A binder for this site on the BsuPI domain-containing intracellular proteinase inhibitor from Halobacteria faces a mixed chemical problem: hydrophobic side chains, exposed backbone and charged groups lie close together on strands and loops. Covering the greasy parts risks stripping water from polar groups that then need partners. All structures and binding effects described here were computed, and none was measured at the bench.

Target sequence: MRRIYESRALERTTDDPFAPDEDESRDGPRTIDWAAFSHAFTPTALRHRALEVSVSTDAQRYESGDPVAITVTFRNRLPFPIRLRTESPNRWHWTVDGLRAASKLPRAVPDRPAAFSFTRGERKTFRRQWPQRIRVADDEWEPVDPGTYTIAVRIARADAADRGLVDSTTIEITD

Starting minibinder: QLSPREVRRRLLRYFRAMRRNGDQGDQAKFIAAFRLARENLDSLTPEVLAAMPPVMRRRYLRLRRRRRRQQ

Predicted starting complex, target first:
Amino acid sequence: MRRIYESRALERTTDDPFAPDEDESRDGPRTIDWAAFSHAFTPTALRHRALEVSVSTDAQRYESGDPVAITVTFRNRLPFPIRLRTESPNRWHWTVDGLRAASKLPRAVPDRPAAFSFTRGERKTFRRQWPQRIRVADDEWEPVDPGTYTIAVRIARADAADRGLVDSTTIEITD
Amino acid sequence: QLSPREVRRRLLRYFRAMRRNGDQGDQAKFIAAFRLARENLDSLTPEVLAAMPPVMRRRYLRLRRRRRRQQ
Repeated sequence: MRRIYESRALERTTDDPFAPDEDESRDGPRTIDWAAFSHAFTPTALRHRALEVSVSTDAQRYESGDPVAITVTFRNRLPFPIRLRTESPNRWHWTVDGLRAASKLPRAVPDRPAAFSFTRGERKTFRRQWPQRIRVADDEWEPVDPGTYTIAVRIARADAADRGLVDSTTIEITD
Repeated sequence: QLSPREVRRRLLRYFRAMRRNGDQGDQAKFIAAFRLARENLDSLTPEVLAAMPPVMRRRYLRLRRRRRRQQ
């Protein structure tokens, strides 16, 4: 009886926000540009919710030093494909209290526009971990103190907040 | 060695710009600002501390207290 390793090959979902997206070359008429669509053709409430951005953590309270598991989900709520233009191949990022120094930096990519594409009703899920540290030098990380922290996610666009392409949640860290 | 006034000016410029942009994106600038603040703990004015993100403010106050107890 032969064991099939092909199941591991089926994990090629588009979950890397840093990979070039070949869908960029398909900037054609069949995929609706989120920015143009959200303004022209939907009710105001639906425009603000066409792409749902959500962030959650595995708990609301942590002891100092415990890793914080972060889950980020992007969901196309529309019954047709959408394409969202981003200002970077790093299509989104997360922060703690507004600090990108809390996250592991993505690999270096050219500073150029890219796209974040979704098929009909598609959901993309990404998992990250925050070990309660901020980067303060090339190879030096400082632990944070107890307190309340805001975990935030943002699409790589200057107008992300205006278009509801953000989400945040809070956690408590105690001794 | 920078004067307390110059330290204050540099740190306020950095943290106000970071707050305005919502995200600093340039790690080298963040690391330089963190180092400057850490090396000048007694020069951190209430205005500078208020401009910092809460995570940094709490950390610097703790470091300053420890340093003063050791002196």

The binder had 71 residues, so every higher number below belongs to the target.

Round 1 combined F to S at position 34, in helix 2, with P to L at position 53, in a loop. F34 had rested against the target's V136 and E142, and P53 against L99. The variant ranked worse. It had no reliable docking mode; losing the aromatic ring or the proline's rigidity could have been responsible.

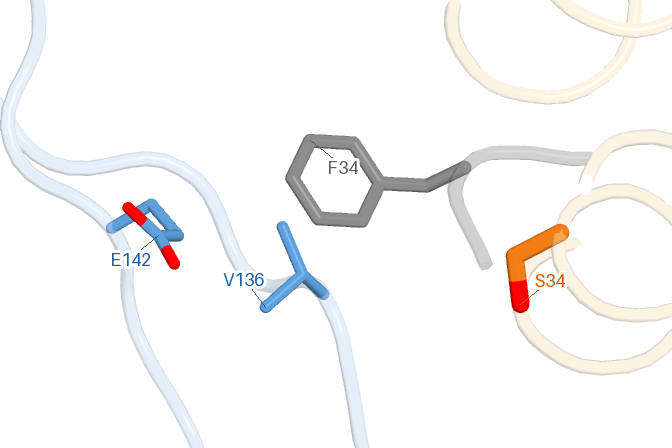
F to S at position 34 near V136 and E142, with the old side chain gray, the new one orange and target residues blue. Throughout, dashed lines are the polar contacts of just the one model drawn; the text follows the consensus of the predictions, so the two can differ.

Round 2 tried Q to M at loop position 24 and F to W at position 30 in helix 2. Q24 had only grazed R100, while F30 lay against L99 and A101. The pair was predicted to be neutral and was not kept. M24 stayed peripheral, and W30 retained the packing and added a hydrogen bond to the R135 backbone. The binder's R58 lost its bond to the T148 backbone, perhaps offsetting that gain.

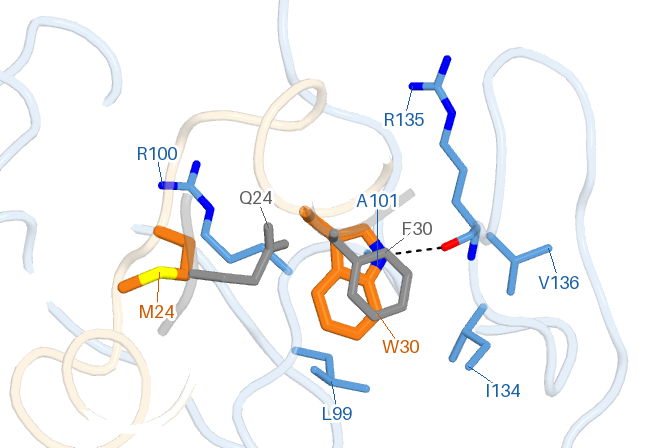
F to W at position 30 and Q to M at position 24, with L99, R100, A101 and R135.

In round 3, F to I at position 30 came with R to K at position 58, in helix 4. F30 had covered L99 and A101; R58 had touched Y149 and hydrogen-bonded to the T148 backbone. Predicted affinity decreased, and no dependable placement emerged. Isoleucine has less reach than phenylalanine and lysine fewer hydrogen-bond donors than arginine, so either might have mattered.

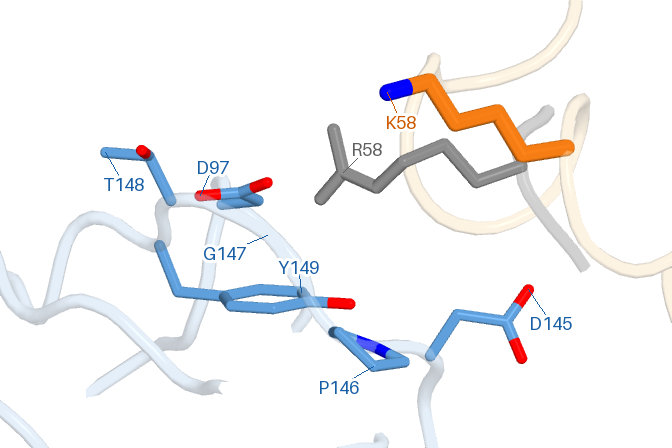
R to K at position 58, near D145, T148 and Y149.

Round 4 paired F to W at position 34 with R to Q at position 62, in helix 4. F34 had contacted V136 and E142, and R62 had formed a salt bridge with D145. This design ranked far better and became the running best. W34 settled on I134 and V136, whereas Q62 hardly reached D145. The binder's F30 and V55 also picked up I134, while V55 and M56 left L99. Better coverage of the hydrophobic strand plausibly drove the gain, though this round could not separate the substitutions.

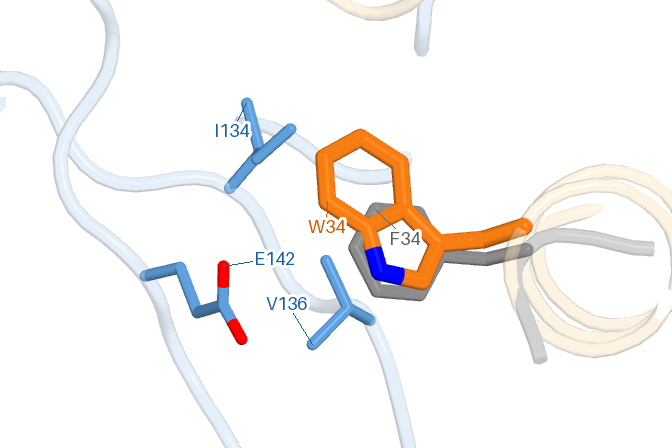
F to W at position 34, with I134, V136 and E142.

Round 5 made Q to M at position 27 in helix 2, where the glutamine had touched A101 and hydrogen-bonded to R135. The substitution was predicted to be strongly deleterious. The binder's placement became uncertain, probably because methionine, though similar in size, cannot replace an amide's hydrogen bonding.

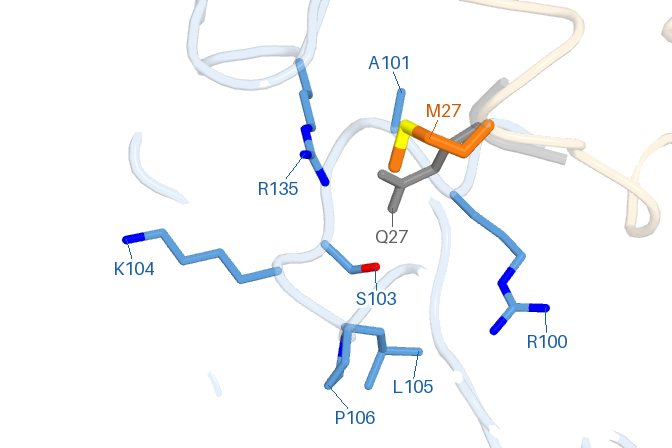
Q to M at position 27, near A101 and R135.

Round 6 introduced D to P at loop position 23, whose aspartate had been salt-bridged to R154. It ranked far worse, without a convincing bound arrangement. Proline removed the negative charge and may also have distorted the loop.

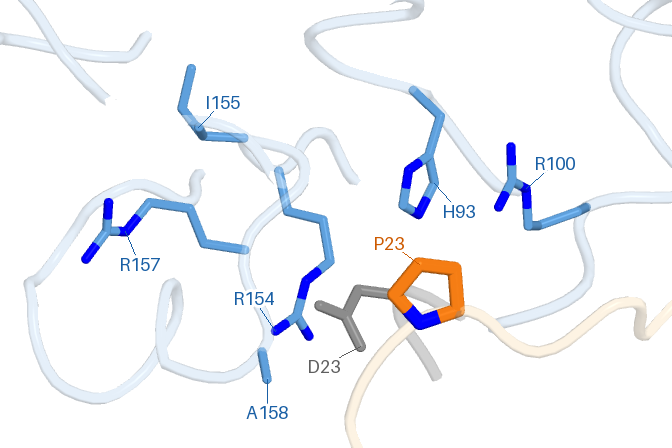
D to P at position 23, near H93, R100 and R154.

Round 7 brought I to M at position 31 in helix 2 and Q to R at position 62. I31 had lain along R135, V136 and A137, and Q62 had scarcely met D145. Predicted affinity increased, and both were carried forward. M31 kept the same neighbours and R62 restored the D145 salt bridge, although the binder's R38 lost its bridge to E142. The recovered charge pair was an appealing explanation, but flexible methionine may also have fitted better.

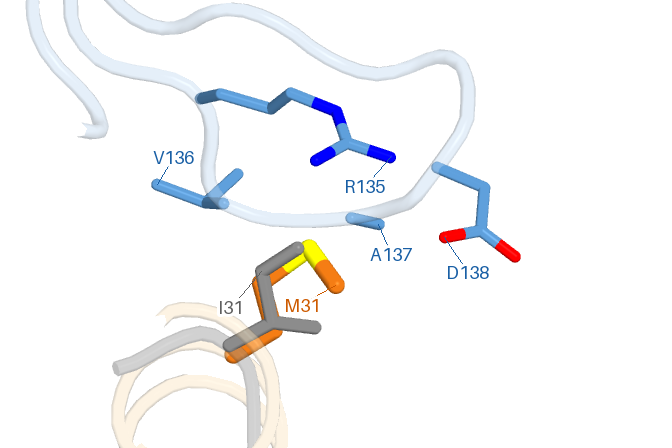
I to M at position 31, with R135, V136, A137 and D138.

Round 8 tested V to T at position 55 in helix 4. The valine had nestled among I134, V144 and Y149. The change was expected to reduce affinity sharply. T55 still touched Y149 but hydrogen-bonded to D97 and left I134 and V144, and the binder's D23, Q27 and R59 lost hydrogen bonds. Since the two side chains are nearly the same shape, the hydroxyl was the likely problem in this hydrophobic spot.

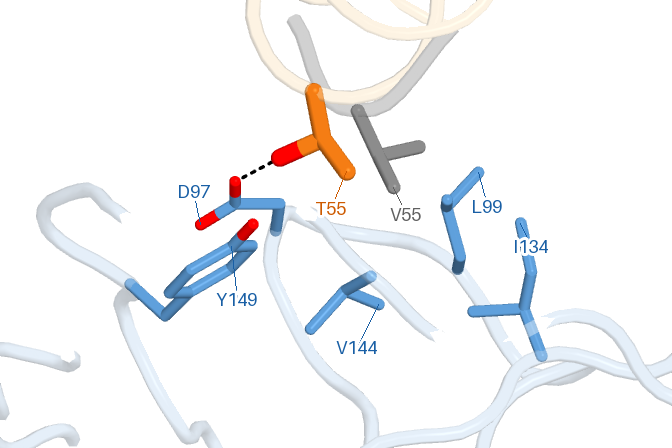
V to T at position 55, with D97, I134, V144 and Y149.

Round 9 was D to Q at position 23. D23 had paired with R154 and hydrogen-bonded through its backbone to H93. The variant ranked far worse, and its position on the target could not be trusted. Glutamine is polar and lacks proline's constraint, which suggested that aspartate's charge or short length mattered.

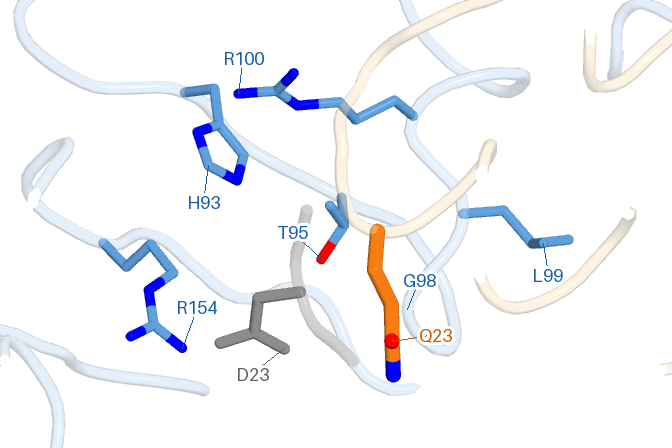
D to Q at position 23, overlaid on the earlier pose near H93 and R154.

Round 10 joined D to F at position 23 with R to M at position 59, in helix 4. D23 had engaged H93 and R154; R59 had bridged to E142 and D145 and hydrogen-bonded to the P143 backbone. The pair was predicted to be very harmful. The binder shifted, placing F23 against R107, R135 and D138, while M59 touched E142 and kept a backbone bond to D145. Losing charge pairs at both positions probably contributed.

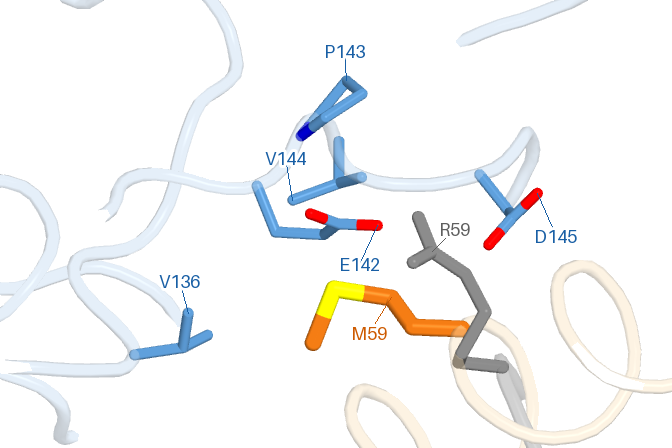
R to M at position 59, with E142, P143 and D145.

Round 11 made R to S at position 58. The arginine had stretched across D145 and G147, hydrogen-bonding to Y149 and the T148 backbone. Predicted affinity decreased steeply, and no credible complex was obtained. Serine was presumably too short to reach those partners.

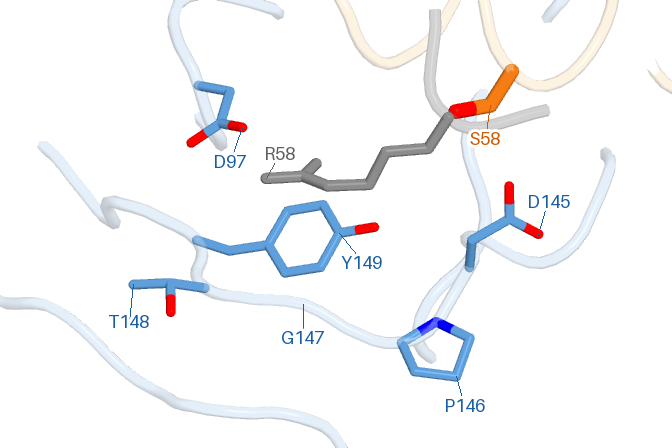
R to S at position 58, near D145, G147, T148 and Y149.

Round 12 introduced G to I at loop position 25, where glycine had made no lasting target contact. This was predicted to be beneficial and became the running best. I25 leaned on G98 and L99 and formed a backbone-to-backbone hydrogen bond with G98, while the binder's Q24 replaced D23 as the partner of H93. The branched side chain likely added hydrophobic burial and steadied the loop.

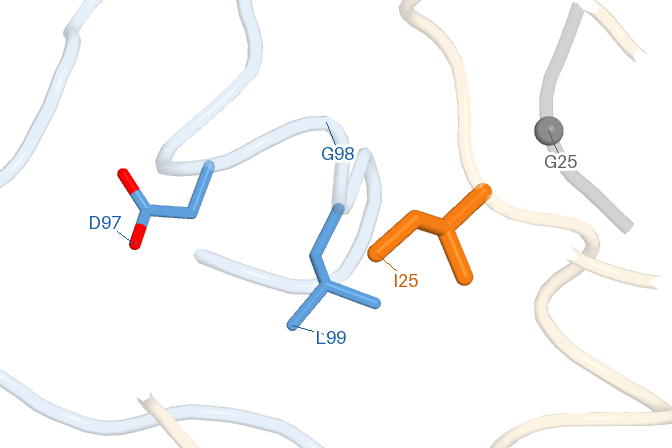
G to I at position 25, with the old binder overlaid on the new pose beside D97, G98 and L99.

Round 13 tried W to F at position 34, where the indole had been resting on V136. It ranked worse. F34 touched V136 and E142, and the binder's R38 gained salt bridges to E140 and E142, while R59 lost its packing with P143. This lone substitution showed a modelled preference for tryptophan, perhaps for its larger surface, despite the added charge pairs.

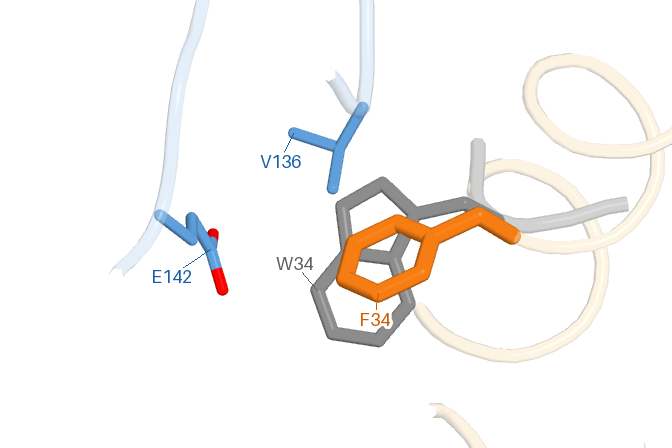
W to F at position 34, with V136 and E142.

Round 14 combined W to Y at position 34 with V to I at position 55. W34 had covered V136, and V55 had contacted I134 and Y149. Together they were expected to reduce affinity. Y34 added a hydrogen bond to E142 and I55 also reached L99, so the new contacts did not explain the decline; losing the indole may have sufficed.

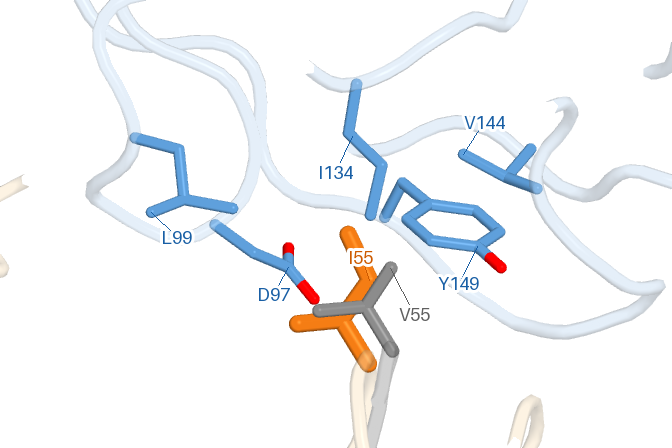
V to I at position 55, with L99, I134, V144 and Y149.

Round 15 made W to I at position 34 and R to I at position 59. W34 had sat on V136, and R59 had engaged E142, P143 and D145. The design ranked worse. I34 touched R135 and V136, and I59 touched I134 and E142, but this packing apparently could not replace the indole and arginine's salt bridges.

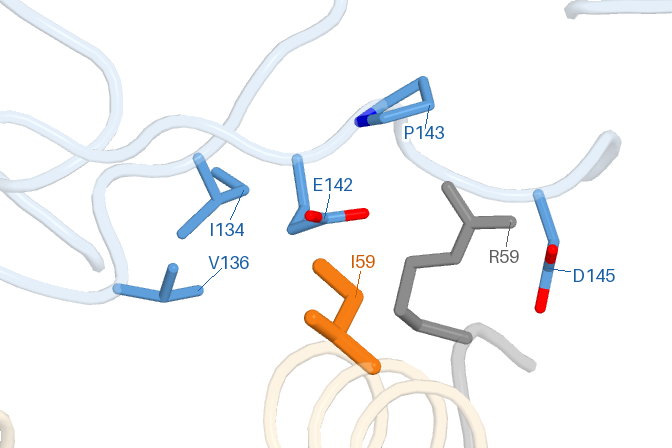
R to I at position 59, with I134, E142, P143 and D145.

The overall best came from round 12, with I25, M31 and W34 as its differences from the start. It ranked far better than the starting design and had a confidently predicted interface.

Final sequence: QLSPREVRRRLLRYFRAMRRNGDQIDQAKFMAAWRLARENLDSLTPEVLAAMPPVMRRRYLRLRRRRRRQQ

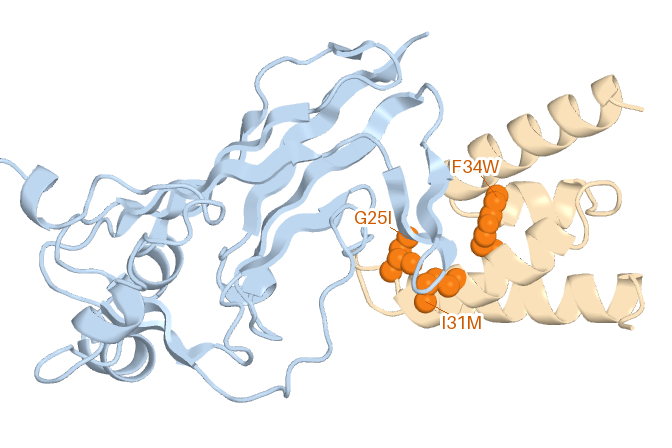
The final complex, with the target pale blue, the binder pale orange and side chains that differ from the start as orange spheres.

The predictions favor hydrophobic coverage of the target's L99 and I134 to A137, using isoleucine at binder position 25, an aromatic at 30, tryptophan at 34 and valine at 55. Methionine suited 31, though it was never tested alone. Around that core, they favor glutamine at 27 for the R135 backbone and arginines at 58, 59 and 62 for the region of E142, D145 and Y149, with the evidence for 59 and 62 coming from paired substitutions. Aspartate at 23 also looked worth keeping: every variant replacing it ranked far worse, although it was not among the final design's contacts. The predictions argue against a hydroxyl at 55, a smaller residue at 34 or 58, and trading the polar anchors for hydrophobic side chains.